# An antibody Fv against the ATP synthase delta/epsilon N-terminal domain

The starting design is an antibody Fv whose heavy and light chain loops rest against the strands and adjoining loops of its target, an ATP synthase F1 complex delta/epsilon subunit N-terminal domain-containing protein.

Target sequence: MHLEIVTPEASLVSGEVESVTVPGANGPFQMLNNHAAIVSTLVKGEVKFLGNPSIAEGYENKLSKDKDGKWVMEINSGTVQMADNKIIVLAD

Starting design: VH: EVQLVESGGGVVQPGGSLRLSCVASGFTFRRSEINWVRQAPGKGLEWVAFVRFSEASKYYAESVRGRFTISRDDSKNTVFLQMDSLRPEDTAIYYCAKLSIFKFPDYSSIAFEHWGQGTLVTVSS VL: QSALTQPASVSGSPGQSITISCTGTSSDIERYPPLSWYRQHPGEAPKAIIFDVNKRLSGISNRFSGSKFGNTASLTISGLQAEDEADYYCAASSLLDGTLFGGGTKVTVL

This is the structural model for those sequences.
Amino acid sequence: MHLEIVTPEASLVSGEVESVTVPGANGPFQMLNNHAAIVSTLVKGEVKFLGNPSIAEGYENKLSKDKDGKWVMEINSGTVQMADNKIIVLAD
Amino acid sequence: EVQLVESGGGVVQPGGSLRLSCVASGFTFRRSEINWVRQAPGKGLEWVAFVRFSEASKYYAESVRGRFTISRDDSKNTVFLQMDSLRPEDTAIYYCAKLSIFKFPDYSSIAFEHWGQGTLVTVSS
Amino acid sequence: QSALTQPASVSGSPGQSITISCTGTSSDIERYPPLSWYRQHPGEAPKAIIFDVNKRLSGISNRFSGSKFGNTASLTISGLQAEDEADYYCAASSLLDGTLFGGGTKVTVL
Repeated sequence: MHLEIVTPEASLVSGEVESVTVPGANGPFQMLNNHAAIVSTLVKGEVKFLGNPSIAEGYENKLSKDKDGKWVMEINSGTVQMADNKIIVLAD
Repeated sequence: EVQLVESGGGVVQPGGSLRLSCVASGFTFRRSEINWVRQAPGKGLEWVAFVRFSEASKYYAESVRGRFTISRDDSKNTVFLQMDSLRPEDTAIYYCAKLSIFKFPDYSSIAFEHWGQGTLVTVSS
Repeated sequence: QSALTQPASVSGSPGQSITISCTGTSSDIERYPPLSWYRQHPGEAPKAIIFDVNKRLSGISNRFSGSKFGNTASLTISGLQAEDEADYYCAASSLLDGTLFGGGTKVTVL
């Protein structure tokens, strides 16, 4: 599935991923291929994704890897939409 | 108050080009998604393109893909629509519209909360 | 490609209630859950009146209400007034794919 993570400063992440986990208002939830269409509010927490998408030059220090090899990005708030195996995260 | 002001409309021949501008004020422009929506004479609204936040996030309607290019200049609070290879069916009033995100505890919703007054493009055959 | 279907015109007398329907496929409505309504007076830009199916924008009279049943959204205007004479558009918006508009409904106040 295709992930795009966008902030006011840049499109930070763009590319193919196997999974995305986001900090929903009722706790973290994971999106995989063929997940139902949603638009959801994100709270302060971590966005995690598995794969090797493109990361914007000069922003690599905004991301880390966990012990499972997933990319991790902290956000303060945001919005996620999932449809047709495409995910966009608008992050603050 | 939010304001959006379109300019750059006019009369052109088929195959010609025009560049539209949308100048914004009254909100944090860098955090915005700006859309172009057009309306042919006596017809309904048709979404054309958007650009959001960073310029890398751009989308086009199939009817204009490859002919129109949307862009933004955050230093000028301006969105542009470069229209090339114009056709008579591109004749319309072109509006710029700001998409707002309405956040609730468990979900979000979106709508075009703010619109400009439009600029007329006429492509005469 | 799908479109949102609206009646071409609806008319009513002052003080009456009218309803404008907006019908899509299940994939249009399900894929684009945020539904909104726009009013356009002749010669003017569209103005948002309803978002998220049934929520009024700030400054919009409570005479305007929205609902959804299955694949059909509805805009109801109660206490019809001369100023309500306009074109009305439903829309399904997306952060991924842009916006799908209905064909529009001309409201005439008799």

Every structure and every verdict on binding here comes from computation, not from experiment. Residues are numbered sequentially along each chain, without an antibody numbering scheme, and binder residues are marked heavy or light.

In CDR-H2, heavy F53 lies against target V6, T7 and L90, heavy R52 against target L90, and heavy S54 against target A10. Nearby, heavy R31 of CDR-H1 touches target P8. CDR-H3 hydrogen-bonds to target T41 through heavy S108 and the backbones of heavy F104 and Y107.

In CDR-L3, light S94 and the backbone of light L95 hydrogen-bond to target Q81, while light L95 and L96 together cover target Q81, A83, K86, I88 and L90. Target D84 forms a salt bridge with light R31 of CDR-L1 but also lies near the like charge of light D97.

Each candidate is built on the baseline, the best design so far, and compared with it.

## CDR-H2 and the N-terminal end of the target

Heavy S54R is predicted to be neutral. The serine rests on target A10, whereas the arginine reaches along target P8 and E9 and hydrogen-bonds to their backbone. Elsewhere, heavy R52 gains a salt bridge with target E4, and heavy A56 meets target V6 and S11. These additions bring no clear benefit, perhaps because ordering a flexible side chain and stripping water from polar groups cost about as much as the new bonds return. The starting design remains the baseline.

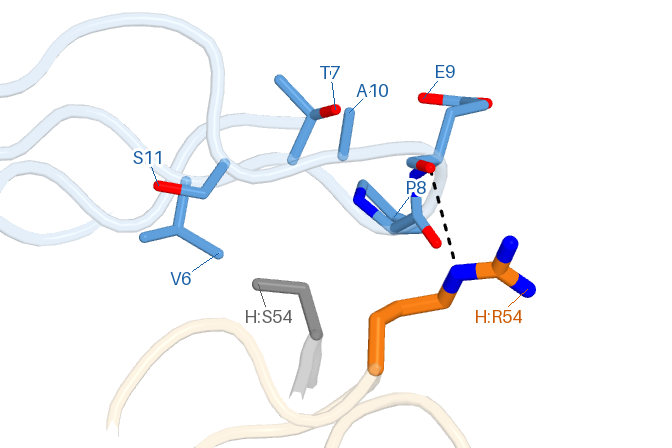
Heavy S54R beside target V6 through S11, with the old side chain in gray, the new one in orange and target residues in blue. Only one of the repeated predictions is pictured each time, with dashes for its possible hydrogen bonds; the text counts only contacts that most of the models share.

With heavy R52T, predicted affinity falls. The arginine lies against target L90, a reminder that the hydrocarbon stem of a charged residue can serve as a nonpolar surface. The threonine candidate cannot be placed reliably on the target, so its contacts are unknown and lost reach is only a plausible explanation. Heavy R52 stays.

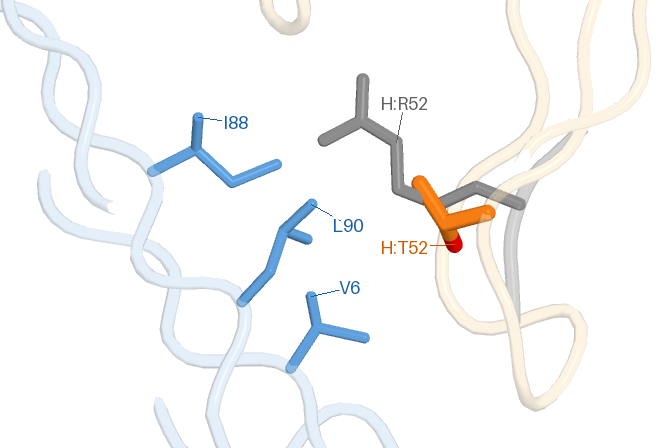
Heavy R52T with target V6, I88 and L90.

## The heavy chain loops along the target strands

Heavy D106P, in CDR-H3, scores far above the baseline. The aspartate only grazes target A25, N26 and S40. The proline settles against target N26 and forms a main-chain hydrogen bond with the backbone of target T41, necessarily through its carbonyl, since proline has no amide hydrogen. In CDR-H2, contact with target A10 passes from heavy S54 to heavy A56.

Proline restricts backbone rotation, so it may hold the loop in a shape suited to pairing with the target strand. Removing a charge that has no partner may also help. Heavy D106P is carried forward.

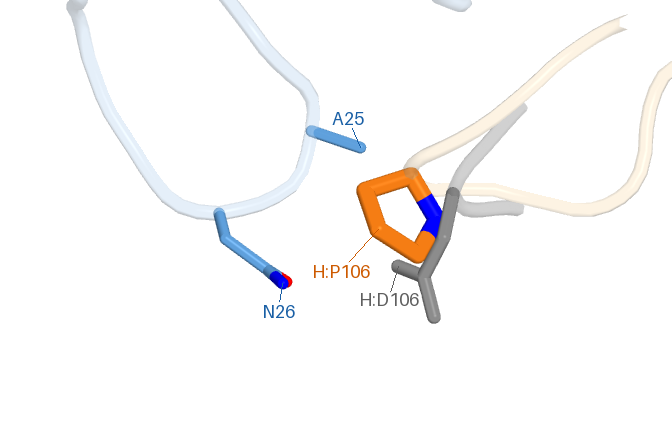
Heavy D106P next to target A25 and N26.

Heavy F53G, back in CDR-H2, is predicted to be strongly deleterious. In the baseline, the phenylalanine ring spans target V6, T7, P8 and L90, a largely nonpolar patch. Glycine keeps no consistent contact, and the Fv adopts a different pose. The ring probably helps locate the binder, although the added flexibility of glycine could also disturb the loop. The substitution is dropped.

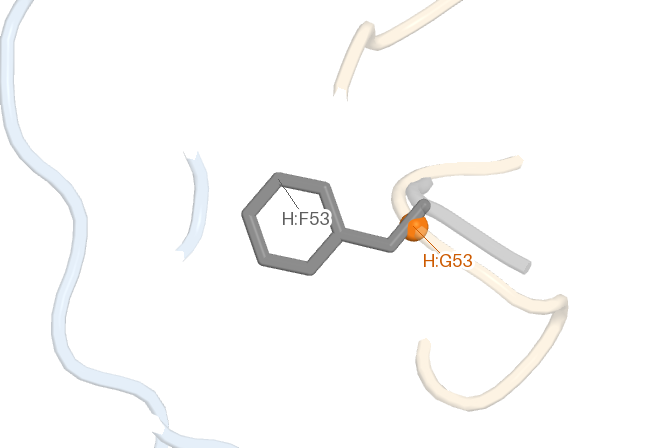
Heavy F53G, with the old binder laid onto the new pose and no target residue near enough to draw.

For heavy S108R in CDR-H3, predicted affinity falls sharply. The serine sits against target V39, pairs with it backbone to backbone, and hydrogen-bonds to target T41, including its main chain. No dependable pose emerges with arginine. Where two backbones approach this closely, there is probably little room for a long, charged side chain. The baseline is unchanged.

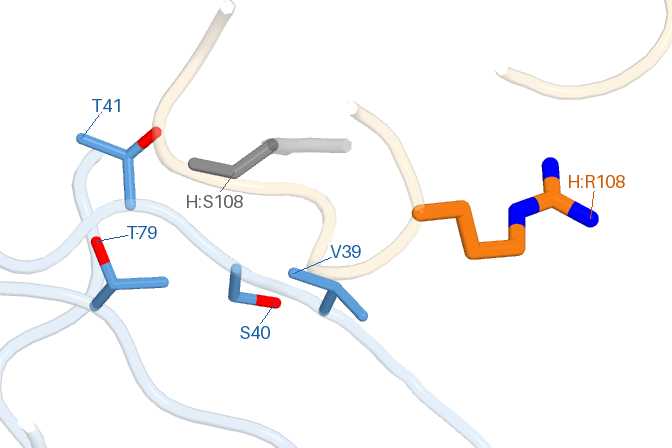
Heavy S108R laid onto the earlier design's pose, with target V39, S40, T41 and T79.

Heavy Y107P scores below the baseline. The tyrosine uses its backbone to hydrogen-bond to target T41, while the proline lies against target G78 and T79 in a different pose. Proline may remove a needed amide hydrogen or force an unsuitable bend. Its effect depends on local geometry, so the benefit at heavy position 106 need not extend to the next residue. Heavy Y107 is kept.

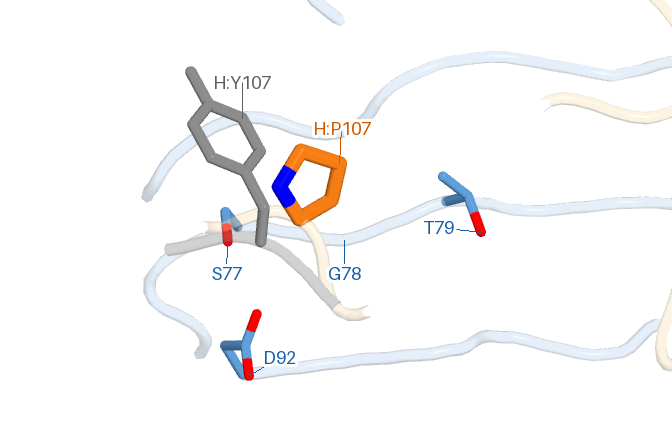
Heavy Y107P near target S77, G78, T79 and D92, with the old binder laid onto the new pose.

## The light chain loops

Light P33Y, in CDR-L1, scores far below the baseline. The proline has no persistent target contact in the baseline, whereas the tyrosine reaches target V39 and the pose shifts. Salt bridges appear from heavy R52 to target E4 and from heavy K103 to target D92, and the backbone of light R31 hydrogen-bonds to target Q81. However, heavy R52 and F53 both leave target L90, and heavy A56 leaves target A10.

A reasonable inference is that the bulky ring displaces the Fv, and that the new polar contacts cannot repay the nonpolar packing lost across the interface. Light P33 is retained.

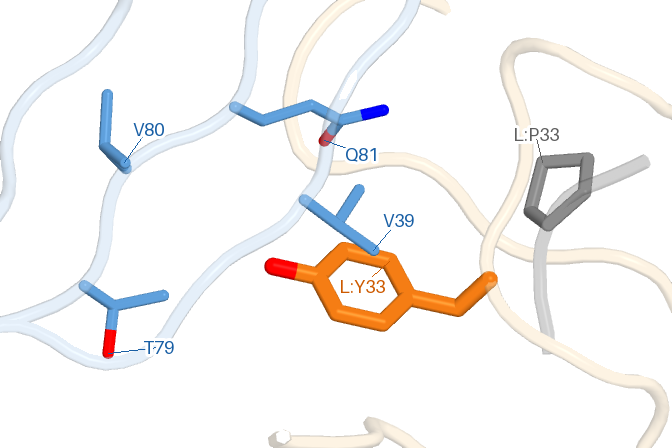
Light P33Y with target V39, T79, V80 and Q81, the old binder laid onto the new pose.

With light L96R in CDR-L3, predicted affinity falls steeply. The leucine rests on target K86 and I88, but the position of the arginine candidate on the target is uncertain. Any explanation is therefore tentative: arginine would replace a compact hydrophobic group and bring positive charge close to target K86. The baseline keeps its leucine.

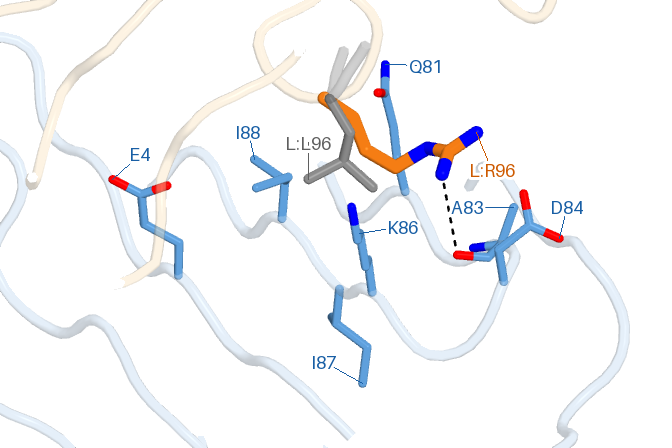
Light L96R among target E4, Q81, A83, D84, K86, I87 and I88.

## Side chains at the CDR-H3 and CDR-H2 contacts

Heavy S108A is predicted to be beneficial. Alanine preserves the backbone pairing with target V39 but gives up the serine's packing on that residue and its hydrogen bonds to target T41. Elsewhere in the loop, heavy K103 gains a hydrogen bond to the backbone of target G78.

Together with the arginine result, this suggests that small size matters more here than a hydroxyl. A buried hydroxyl must give up its bonds to water, so even a bonded one may add little. Heavy S108A joins heavy D106P in the baseline.

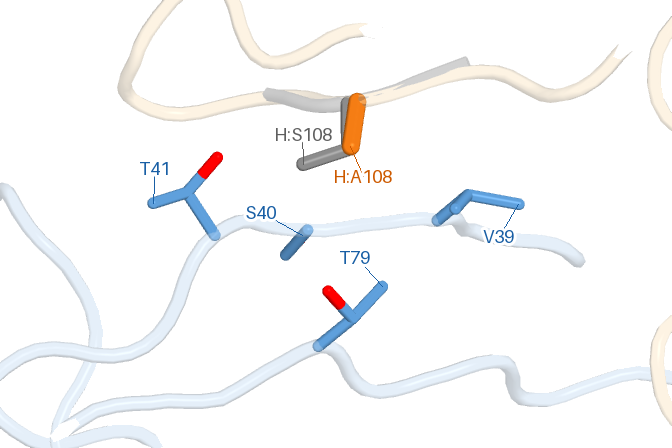
Heavy S108A alongside target V39, S40, T41 and T79.

Heavy F53Y scores about level with the new baseline. Tyrosine still covers target V6, T7 and P8, though it no longer contacts target L90. Set beside the glycine result, this suggests that either aromatic ring can serve the patch around target V6. The substitution is not adopted from this candidate.

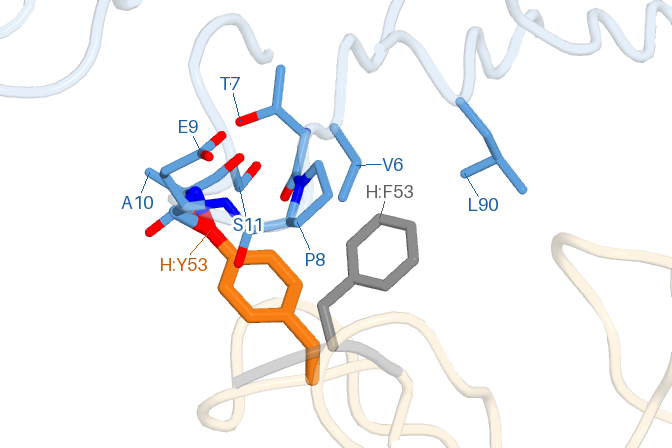
Heavy F53Y with target V6 through S11 and L90.

Heavy K103N leaves predicted affinity essentially unchanged. The lysine's hydrogen bond to the backbone of target G78 gives way to one from asparagine to target T41. One polar contact appears to stand in for the other, which also cautions against crediting the gain from heavy S108A to the lysine's bond alone. The baseline retains heavy K103.

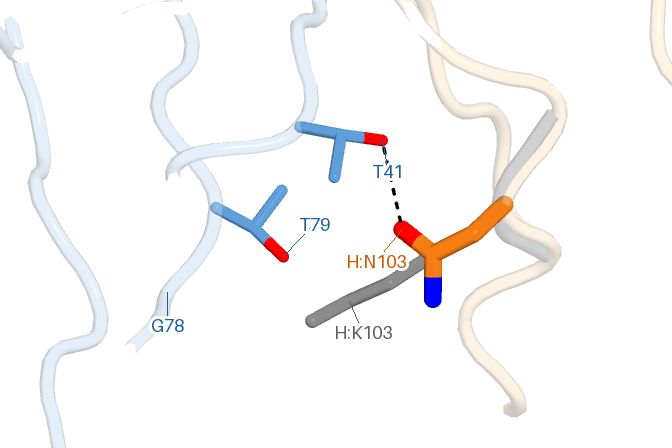
Heavy K103N near target T41, G78 and T79.

Heavy R52V is predicted to be deleterious. Where arginine lies against target L90, valine only brushes target V6 and L90, and heavy K103 also loses its bond to target G78. Threonine and valine are both short and beta-branched, and both score below arginine despite their different polarity. Reach or shape thus seems more important here than hydrophobicity alone. The candidate is set aside.

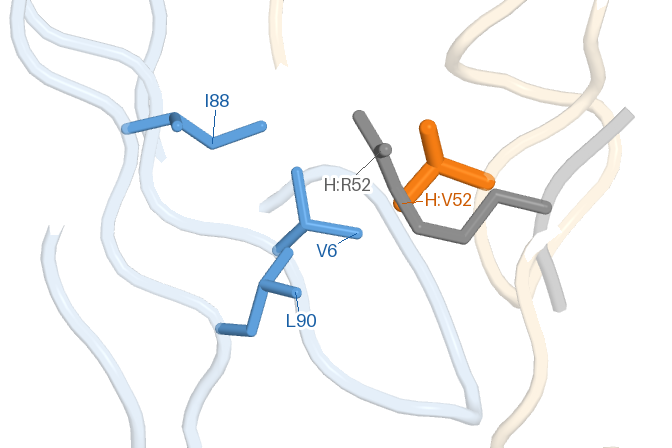
Heavy R52V beside target V6, I88 and L90.

## Across the heavy and light chain surfaces

With heavy F53Y and light E30G/P34A together, predicted affinity rises. The tyrosine again covers target V6, T7 and P8 without the phenylalanine's contact to target L90. Light position 30 stays peripheral: glutamate skims target A37, and glycine skims target A37, A83 and D84. Light A34 loses the proline's contact with target V39, which light P33 now takes up. Heavy R30 gains a salt bridge with target E9, while light R31 comes near the like charge of target K86.

Heavy F53Y alone is predicted to be neutral, so the light chain substitutions probably contribute, perhaps by letting CDR-L1 settle differently. Neither is tested alone, and their effect could depend on the tyrosine. All three pass into the baseline.

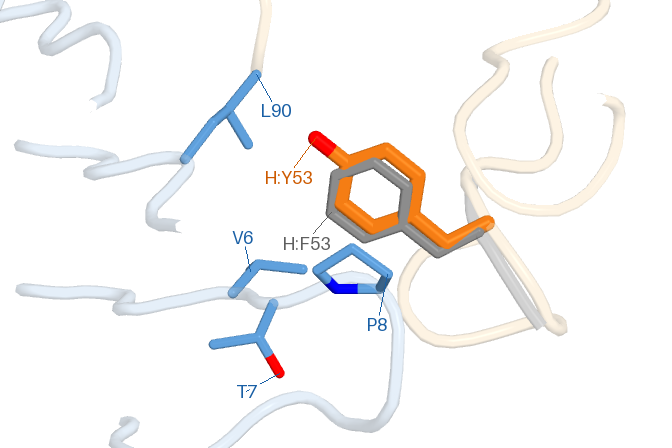
Heavy F53Y in the combined candidate, with target V6, T7, P8 and L90.

Heavy R52K/P105K combined with light L96T scores below this baseline. Heavy K52 contacts target I88 in place of the arginine's partner, target L90. Heavy K105 keeps the proline's contact with target T41 and adds target A25. Light T96 still touches target I88 but loses the leucine's contact with target K86. Meanwhile, heavy S57 gains a hydrogen bond to target E4, and heavy A56 parts from target A10. Reduced nonpolar coverage or a looser CDR-H3 could be responsible, but the effects cannot be separated. None of the three is kept.

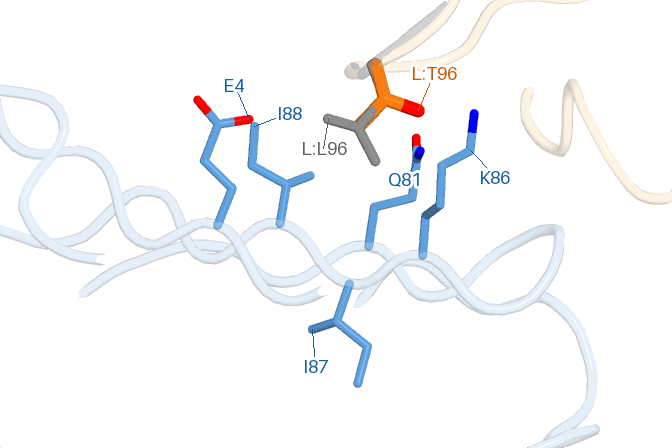
Light L96T in the combined candidate, with target E4, Q81, K86, I87 and I88.

Heavy A108F is predicted to be strongly deleterious. The alanine's backbone pairing with target V39 disappears, and the phenylalanine lies against target L90 in a different pose. As with arginine, the likely difficulty is bulk at a point where the loop runs close to the target strand. Alanine stays.

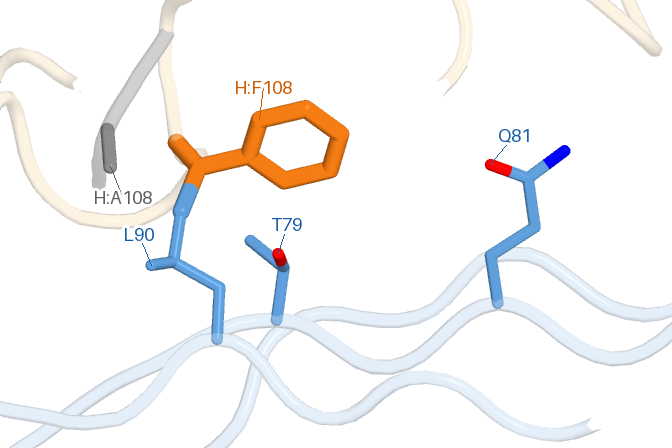
Heavy A108F with target T79, Q81 and L90, the old binder laid onto the new pose.

## The whole interface

The best design carries heavy F53Y/D106P/S108A and light E30G/P34A. It scores far above the starting design, and its interface is predicted with confidence.

Final design: VH: EVQLVESGGGVVQPGGSLRLSCVASGFTFRRSEINWVRQAPGKGLEWVAFVRYSEASKYYAESVRGRFTISRDDSKNTVFLQMDSLRPEDTAIYYCAKLSIFKFPPYASIAFEHWGQGTLVTVSS VL: QSALTQPASVSGSPGQSITISCTGTSSDIGRYPALSWYRQHPGEAPKAIIFDVNKRLSGISNRFSGSKFGNTASLTISGLQAEDEADYYCAASSLLDGTLFGGGTKVTVL

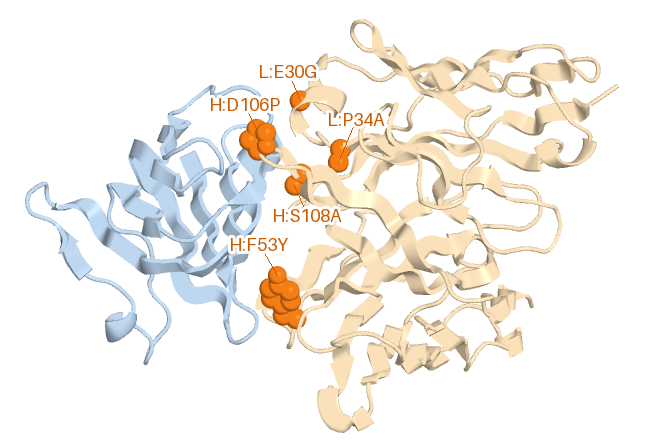
The final complex, with the target in pale blue, the binder in pale orange and side chains that differ from the start as orange spheres.

The predictions favor a binder whose CDR-H3 backbone pairs with the target strand at V39 and T41. Proline at heavy 106 gives the largest predicted gain, tyrosine is preferred to proline at heavy 107, and heavy 108 does best with a small alanine. Heavy 103 accepts either lysine or asparagine.

Over the largely nonpolar surface of target V6, T7, P8 and L90, they favor an aromatic ring at heavy 53 and the long arginine at heavy 52. On the light chain, the best design keeps the hydrogen bonds from light S94 and L95 to target Q81, a leucine at light 96 against target K86 and I88, and a compact proline at light 33 beside target V39.

The predictions disfavor bulk at heavy 108 or light 33, glycine at heavy 53, short branched residues at heavy 52, and arginine at light 96. Overall, they favor preserving backbone pairing and nonpolar fit over adding salt bridges or side-chain hydrogen bonds around them.